The target is a Tim44/TimA family putative adaptor protein from Brevundimonas sp.

Target sequence: LDAVTLASIAGLRARDPNFDPTRFLEGARQAHETIVRAYASGDRETLKPLLTPHVMASFEGGIAAREARGESEEVEFLHPARADLEMATAEENRAVAKVRFLAELRNRVKASDPSTEEQVEERRVAEVWTFERTLGASDPNWLLARTEPAAA

Starting minibinder sequence: MSLKEELFKFYVEYFGFTEEEAKKAVASRGDDEELLRWAYELYKEAYENGELPPYRNPEFFKPRR

Predicted complex (target, then binder):
């Protein structure tokens, strides 16, 4: 981690002494895999407790688009995704952490028409995910608050 | 306006669906009132906060070609 990132983590730990970057990153990697799979399968119940309302609205729109096309999707991680902590800080009453993910995915998309051939695509995906948690609340859970593309 | 009509409007006006796509998206929910209401309230809150369309995540959306 560079010096700016180390300083921001120290500021977060002053407000949230239980924050552990290693433990956080392992949880973030697990959440990333859960969210990617749930989005692909349209599993709204799994997504709801993991996303801020803003991100949930965006993901719901994407699920609706897939349903409108009569498509189903399965996703496979070709290996565990890489997760690197880019930032962790306290802002006002929130802890904010940005994680860079690099994943290699195999997506299988099938239309409802049985004569349509299954589409399979392997993609290398790099994104920065921003997680937020309310400081001072008893709820330890982080929510995905933003995604953005990143250079691989 | 019914929940189905409200959702249709959100899909066409803010998510960029064609009217046929919006009809299919609404229809995929059947008569599941809880799901319809939950989705409507979710989009309405995001809209009122200036967040619709929120983020486009290109890795999860297939762009229109």
């Amino acid at each position: 981690l560079d010096a700016v990132t180390l300083a921001s983590i120290a500021g977060l730990r002053a407000r949230d002494p239980n924050f552990d970057p290693t433990r956080f990153l392992e949880g973030a990697r697990q959440a990333h895999e859960t969210i990617v799979r749930a989005y692909a399968s349209g599993d709204r119940e799994t997504l709801k407790p993991l996303l801020t309302p803003h991100v949930m609205a965006s993901f719901e729109g994407g699920i609706a688009a897939r349903e409108a096309r009569g498509e189903s999707e399965e996703v496979e991680f070709l290996h565990p995704a890489r997760a690197d902590l880019e930032m962790a800080t306290a802002e006002e009453n929130r802890a904010v952490a940005k994680v860079r993910f690099l994943a290699e995915l195999r997506n299988r998309v099938k239309a409802s028409d049985p004569s349509t051939e299954e589409q399979v695509e392997e993609r290398r995906v790099a994104e920065v995910w921003t997680f937020e948690r309310t400081l001072g609340a008893s709820d330890p859970n982080w929510l995905l608050a933003r995604t953005e593309p990143a250079a691989a | 306006m019914s929940l189905k009509e409200e959702l249709f409007k959100f899909y066409v006006e803010y998510f960029g669906f064609t009217e046929e796509e919006a009809k299919k998206a609404v229809a995929s929910r059947g008569d599941d009132e809880e799901l319809l209401r939950w989705a409507y309230e979710l989009y309405k809150e995001a809209y009122e906060n200036g967040e619709l369309p929120p983020y486009r995540n290109p890795e999860f959306f297939k762009p229109r070609r």

All structures and binding effects described here come from computational prediction, not from measurement.

## Step 1: Tyr43Met

With Tyr43Met, computed binding goes down sharply. Tyr43, in the binder's third helix, rests against target Ala57 and Glu60, and with methionine there the complex cannot be modelled reliably. A flexible chain probably cannot replace the broad, rigid ring on this helical surface. The starting design remains the parent sequence.

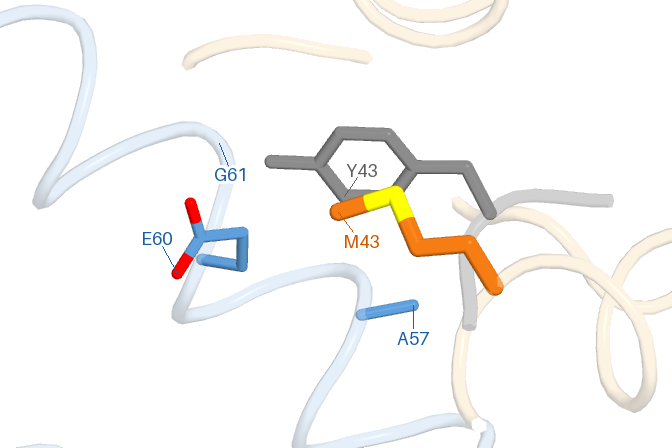
Tyr43Met beside target Ala57, Glu60 and Gly61, with the old side chain in gray, the new one in orange and target residues in blue. In every panel, a dashed line is a polar contact in that particular model; the text follows the consensus of the predictions, so the two can differ.

## Step 2: Arg29Tyr and Phe60Tyr

Together, Arg29Tyr and Phe60Tyr are predicted to be beneficial. In the binder's second helix, Arg29 forms a salt bridge with target Glu60 but lies close to the like-charged target Arg44. Tyr29 packs and hydrogen-bonds against Glu60 without that repulsion.

In the binder's C-terminal loop, Phe60 touches target Val36 and Trp129. Tyr60 keeps Val36, trades Trp129 for Leu105, Val125 and Glu127, and hydrogen-bonds to His32. Elsewhere, binder Tyr43 gains a hydrogen bond to the backbone of target Gly61, while binder Ser28 loses one to target Glu67. Either substitution could account for the gain, and both enter the parent sequence.

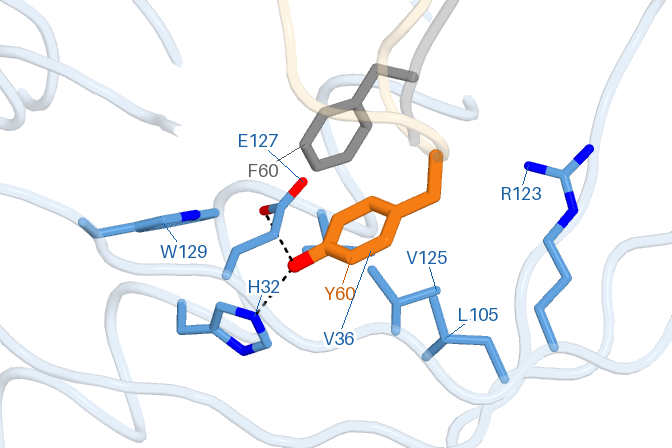
Phe60Tyr with target His32, Val36, Leu105, Val125, Glu127 and Trp129.

## Step 3: Ala25Trp and Arg64Met

Ala25Trp with Arg64Met is predicted to be strongly deleterious, and no dependable binding arrangement emerges. Ala25, in the binder's second helix, sits against target Ala64, where tryptophan may be too bulky. Methionine in the binder's tail also cannot make Arg64's salt bridge to target Glu121. The two effects cannot be separated, and neither substitution is kept.

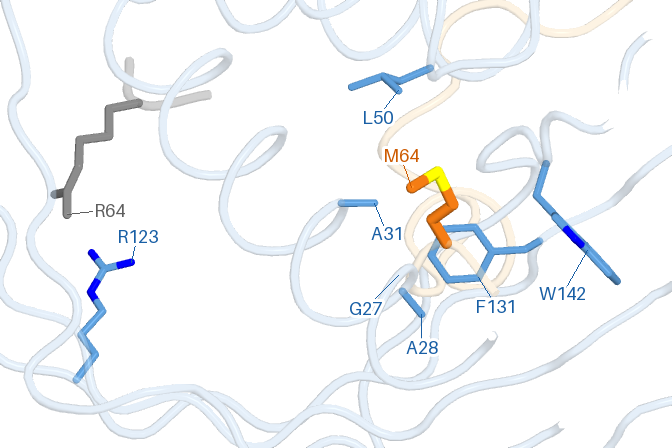
Arg64Met laid onto the earlier pose, with target residues including Ala28, Ala31, Arg123 and Phe131.

## Step 4: Trp38Asp and Leu42Val

Computed binding drops steeply with Trp38Asp and Leu42Val. In the binder's third helix, Trp38 lies across target Arg44, Lys48, Met56 and Glu60, and Leu42 covers Pro53, Met56, Ala57 and Glu60. Both replacements are smaller, and aspartate brings negative charge near Glu60. The variant has no trustworthy pose, plausibly because it gives up so much nonpolar surface, and it is discarded.

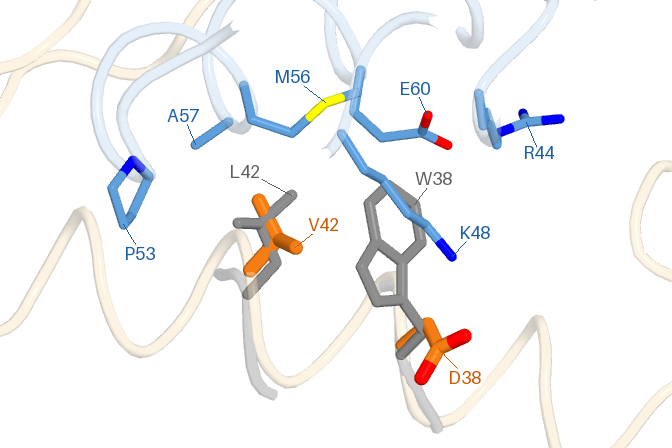
Trp38Asp and Leu42Val laid onto the earlier pose, with target Arg44, Lys48, Pro53, Met56, Ala57 and Glu60.

## Step 5: Phe15Lys and Pro54Ala

Combining Phe15Lys and Pro54Ala sends computed binding far down. Phe15, in the binder's first helix, covers target Gly61, whose lack of a side chain should suit a flat ring better than a charged lysine. Binder Pro54 has no consistent target contact in the parent sequence, though it may stiffen its loop. Either loss could explain why the binder's placement becomes uncertain, and both original residues stay.

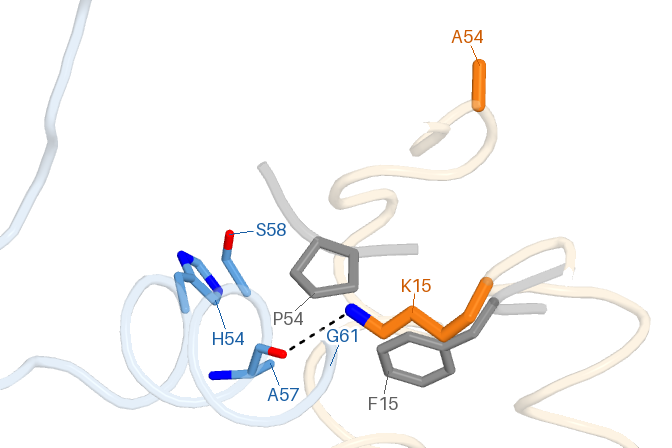
Phe15Lys and Pro54Ala with target His54, Ala57, Ser58 and Gly61.

## Step 6: Tyr43Lys and Phe61Met

The pair Tyr43Lys and Phe61Met is predicted to be highly deleterious. Lysine lacks the ring that binder Tyr43 sets against target Ala57 and Glu60, and the hydroxyl suited to bonding with Gly61. Methionine replaces a loop phenylalanine that meets target Tyr39 and Phe59. No reliable complex results, in line with step 1, although Phe61Met may contribute. The parent sequence is unchanged.

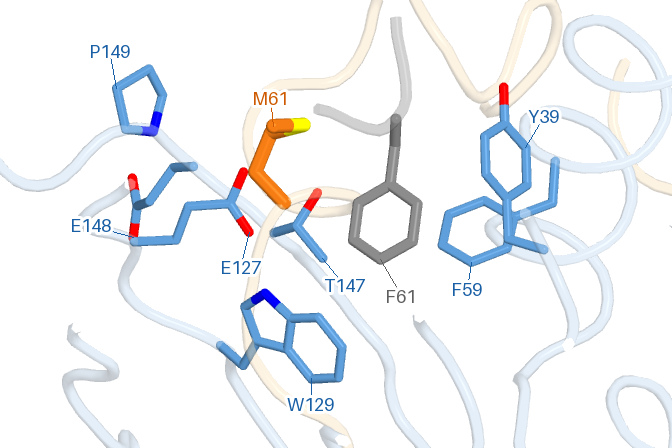
Phe61Met laid onto the earlier pose, near target Tyr39, Phe59, Glu127 and Trp129.

## Step 7: Ala46Lys

Ala46Lys lowers computed binding greatly. Ala46, in the binder's third helix, only grazes target Ala57, yet lysine here leaves the binding mode unresolved. So light a contact does not explain the loss, though there may be little room for a long side chain. Alanine is retained.

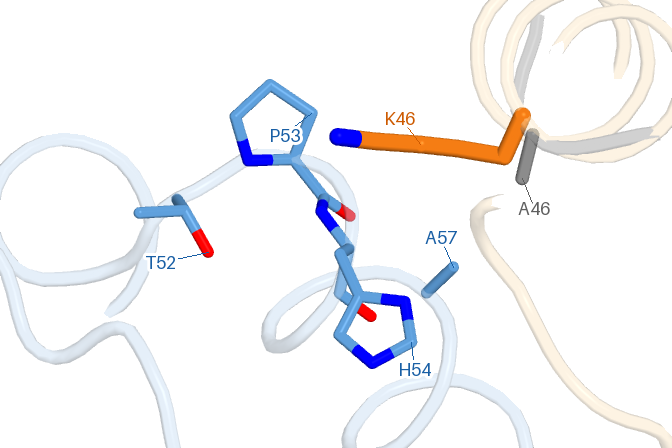
Ala46Lys laid onto the earlier pose, with target Thr52, Pro53, His54 and Ala57.

## Step 8: Phe17Trp

For Phe17Trp, the prediction is strongly deleterious. Phe17, in the loop after the binder's first helix, lies on target Ala64 and Ala65. Tryptophan is also aromatic, but the variant finds no convincing position on the target, suggesting that the larger ring fits this alanine patch poorly. It is not carried forward.

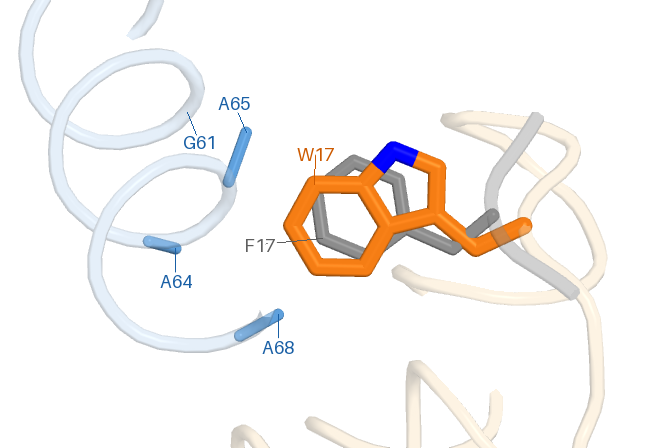
Phe17Trp laid onto the earlier pose, with target Gly61, Ala64, Ala65 and Ala68.

## Step 9: Trp38Phe

Under Trp38Phe, computed binding falls a long way. Binder Trp38 spans target Met56 and the long side chains of Arg44, Lys48 and Glu60. Phenylalanine offers less surface and weaker attraction to nearby positive charges, which may be why no dependable complex is obtained. Tryptophan stays.

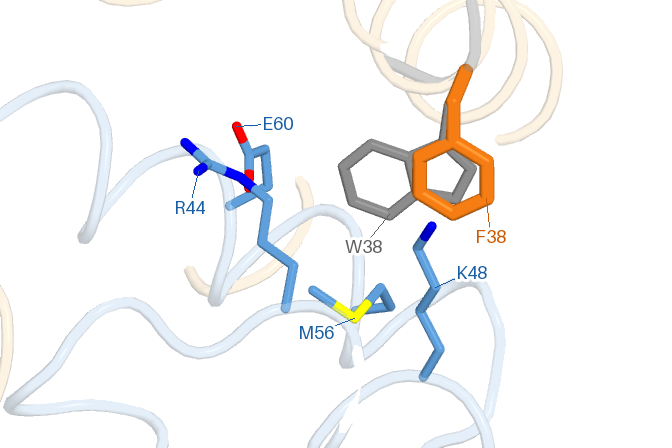
Trp38Phe laid onto the earlier pose, with target Arg44, Lys48, Met56 and Glu60.

## Step 10: Phe61Tyr

With Phe61Tyr, computed binding goes up. In the binder's C-terminal loop, Phe61 contacts target Tyr39 and Phe59, whereas Tyr61 lies against Glu127 on a target strand, a more polar neighbor that may suit it.

The pose shifts as well. Binder Glu21 reaches target Ala68, Pro53 meets target Ser58, and the backbone of Pro54 hydrogen-bonds to that serine. Binder Tyr60 leaves target Val36, Leu105 and Val125. The gain may owe more to this rearrangement than to Tyr61's own contact. Phe61Tyr joins the parent sequence.

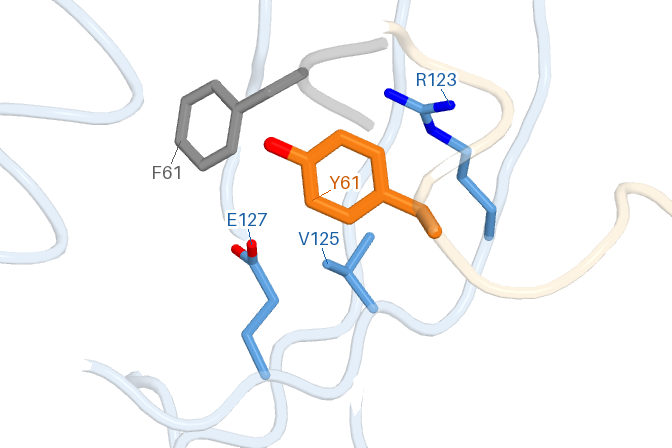
Phe61Tyr with the old binder laid onto the new pose, beside target Arg123, Val125 and Glu127.

## Step 11: Ala46Phe

Ala46Phe is predicted to be severely deleterious. A large ring replaces the binder methyl group that brushes target Ala57, and the complex becomes uncertain. Since charged lysine and nonpolar phenylalanine fare alike, size is the likely problem. Ala46 remains.

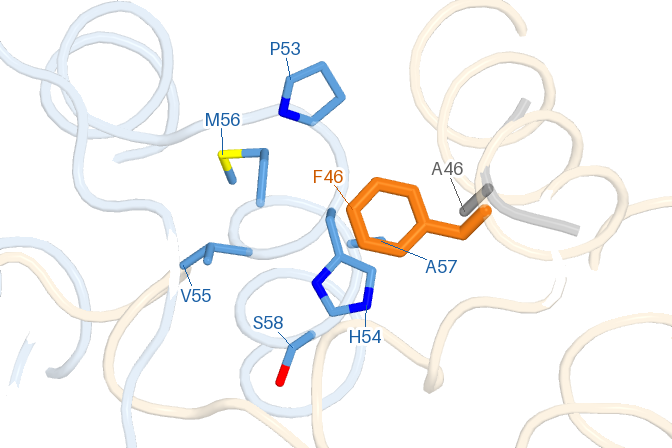
Ala46Phe laid onto the earlier pose, beside target residues Pro53 through Ser58.

## Step 12: Leu42Val

Leu42Val, now on its own, takes computed binding down sharply and leaves no credible pose. Valine probably cannot reach across target Pro53, Met56, Ala57 and Glu60 as binder Leu42 does, and its branching is less favorable in a helix. It could therefore account for the loss in step 4 even without Trp38Asp. Leucine is kept.

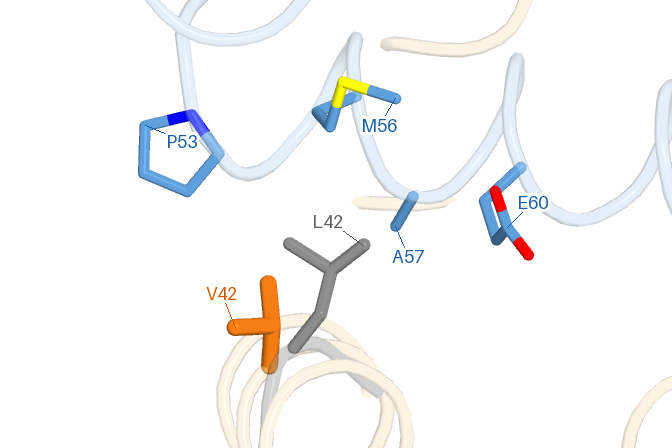
Leu42Val laid onto the earlier pose, with target Pro53, Met56, Ala57 and Glu60.

## Step 13: Pro58Lys and Tyr61Asp

Pro58Lys plus Tyr61Asp is predicted to be roughly neutral. In the binder's loop, Pro58 skims target Arg123 and Tyr61 rests on Glu127, while neither replacement holds a lasting contact. Unless the substitutions offset each other, those contacts appear dispensable. The parent sequence stays as it is.

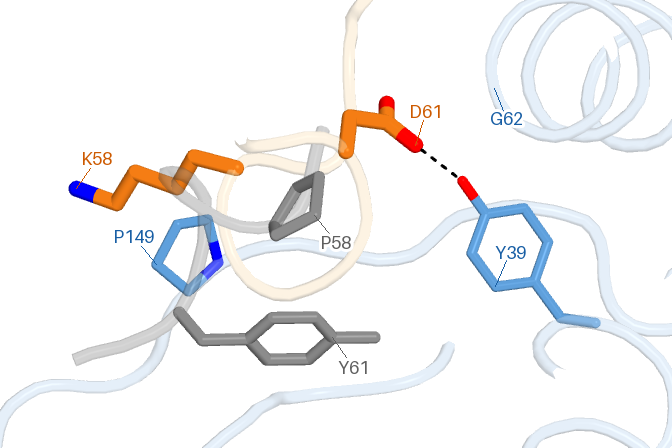
Pro58Lys and Tyr61Asp with the old binder laid onto the new pose, showing target Tyr39, Gly62 and Pro149.

## Step 14: Phe17Arg and Tyr43Phe

When Phe17Arg and Tyr43Phe are combined, computed binding goes down heavily. Arginine puts a charge where binder Phe17 covers target Ala64 and Ala65. Phenylalanine preserves binder Tyr43's ring but lacks the hydroxyl for bonding to the backbone of target Gly61. Either could explain the lack of a reliable pose, so the hydroxyl's importance remains open. Neither is adopted.

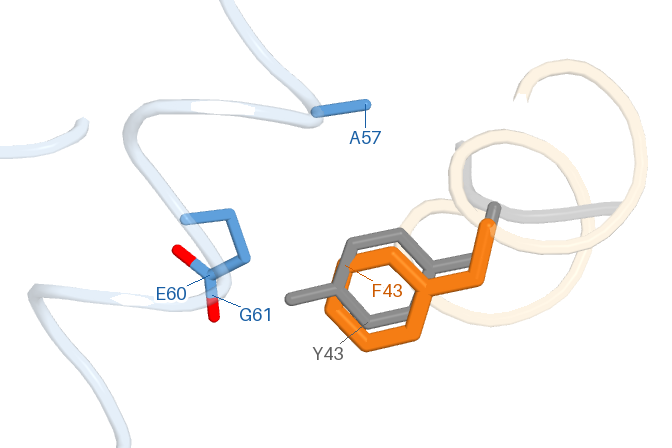
Tyr43Phe with target Ala57, Glu60 and Gly61.

## Step 15: Arg56Met

The predicted effect of Arg56Met is strongly deleterious. Arg56, in the binder's loop, packs against target Tyr39 and Phe59, forms a salt bridge with Glu127, and hydrogen-bonds through its backbone to Tyr39 and Ser58. Met56 makes only glancing contact with target Ser58 and Thr147. The binder shifts, losing the contacts that Glu21, Pro53 and Pro54 gained in step 10. A nonpolar side chain seems unable to hold the loop here, and arginine stays.

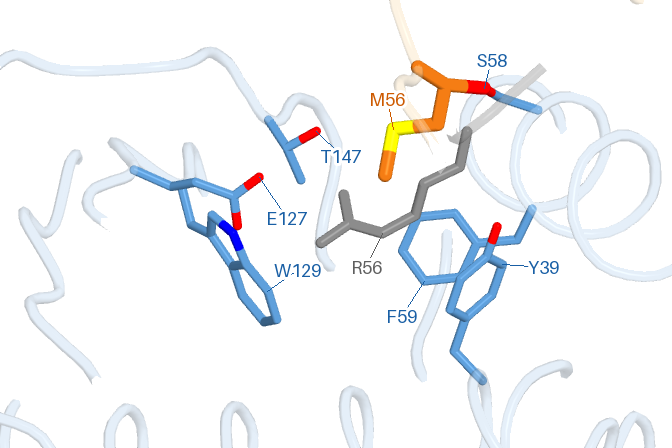
Arg56Met with target Tyr39, Ser58, Phe59, Glu127, Trp129 and Thr147.

## Step 16: Arg56Asp

Arg56Asp leaves computed binding about level. The salt bridge to target Glu127 goes, but Asp56 hydrogen-bonds to target His54 and the backbone of Thr147, packs against His54, Val55 and Arg146, and keeps a backbone bond to Ser58.

In the shifted pose, binder Pro54 and Pro58 settle against target Ser58 and Phe59 respectively. Binder Glu21 and Pro53 lose contacts, and binder Arg65 nears the like-charged target Arg69. Taken with step 15, this suggests that polar anchoring matters more here than positive charge. The parent sequence keeps Arg56.

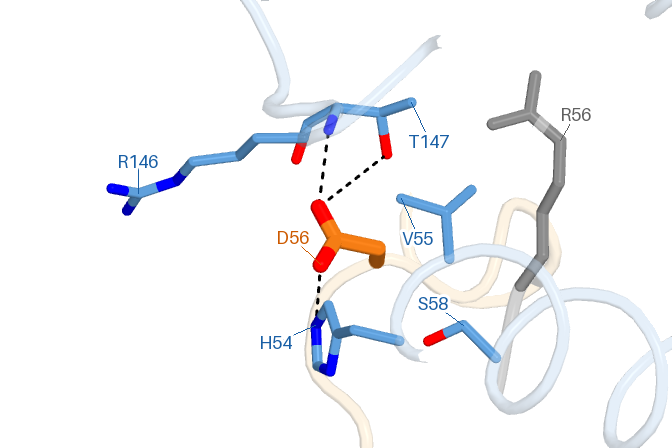
Arg56Asp with the old binder laid onto the new pose, beside target His54, Val55, Ser58, Arg146 and Thr147.

## What the predictions favor

The best design comes from step 10 and carries Arg29Tyr, Phe60Tyr and Phe61Tyr. Its computed binding is far above that of the start, and its interface is modelled with confidence.

Final sequence: MSLKEELFKFYVEYFGFTEEEAKKAVASYGDDEELLRWAYELYKEAYENGELPPYRNPEYYKPRR

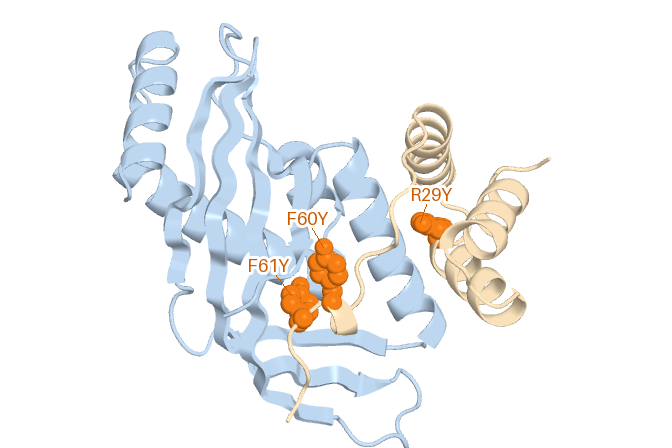
The final complex, with the target in pale blue, the binder in pale orange and side chains that differ from the start as orange spheres.

The predictions favor close nonpolar packing along the target's helical surface from Pro53 to Ala68, extending to Arg44 and Lys48. The binder's third helix carries much of this, with tryptophan at 38, leucine at 42, tyrosine at 43 and a small residue at 46. Phenylalanine at binder position 17 suits target Ala64 and Ala65. Phe15 and Ala25 also line this surface, but they are changed only in pairs, so their importance is less certain.

At binder position 29, tyrosine bonds to target Glu60 without placing a positive charge near Arg44, though it shares its predicted benefit with Tyr60. The binder's loop is more adaptable: position 56 favors a side chain that makes polar contacts, and tyrosine is preferred to phenylalanine at 61, although its own contact seems optional.

The predictions argue against smaller side chains at binder positions 38 and 42, bulkier ones at 17 and 46, and methionine at 43 or 56. Even conservative substitutions in the helical contact patch can be very costly to computed binding.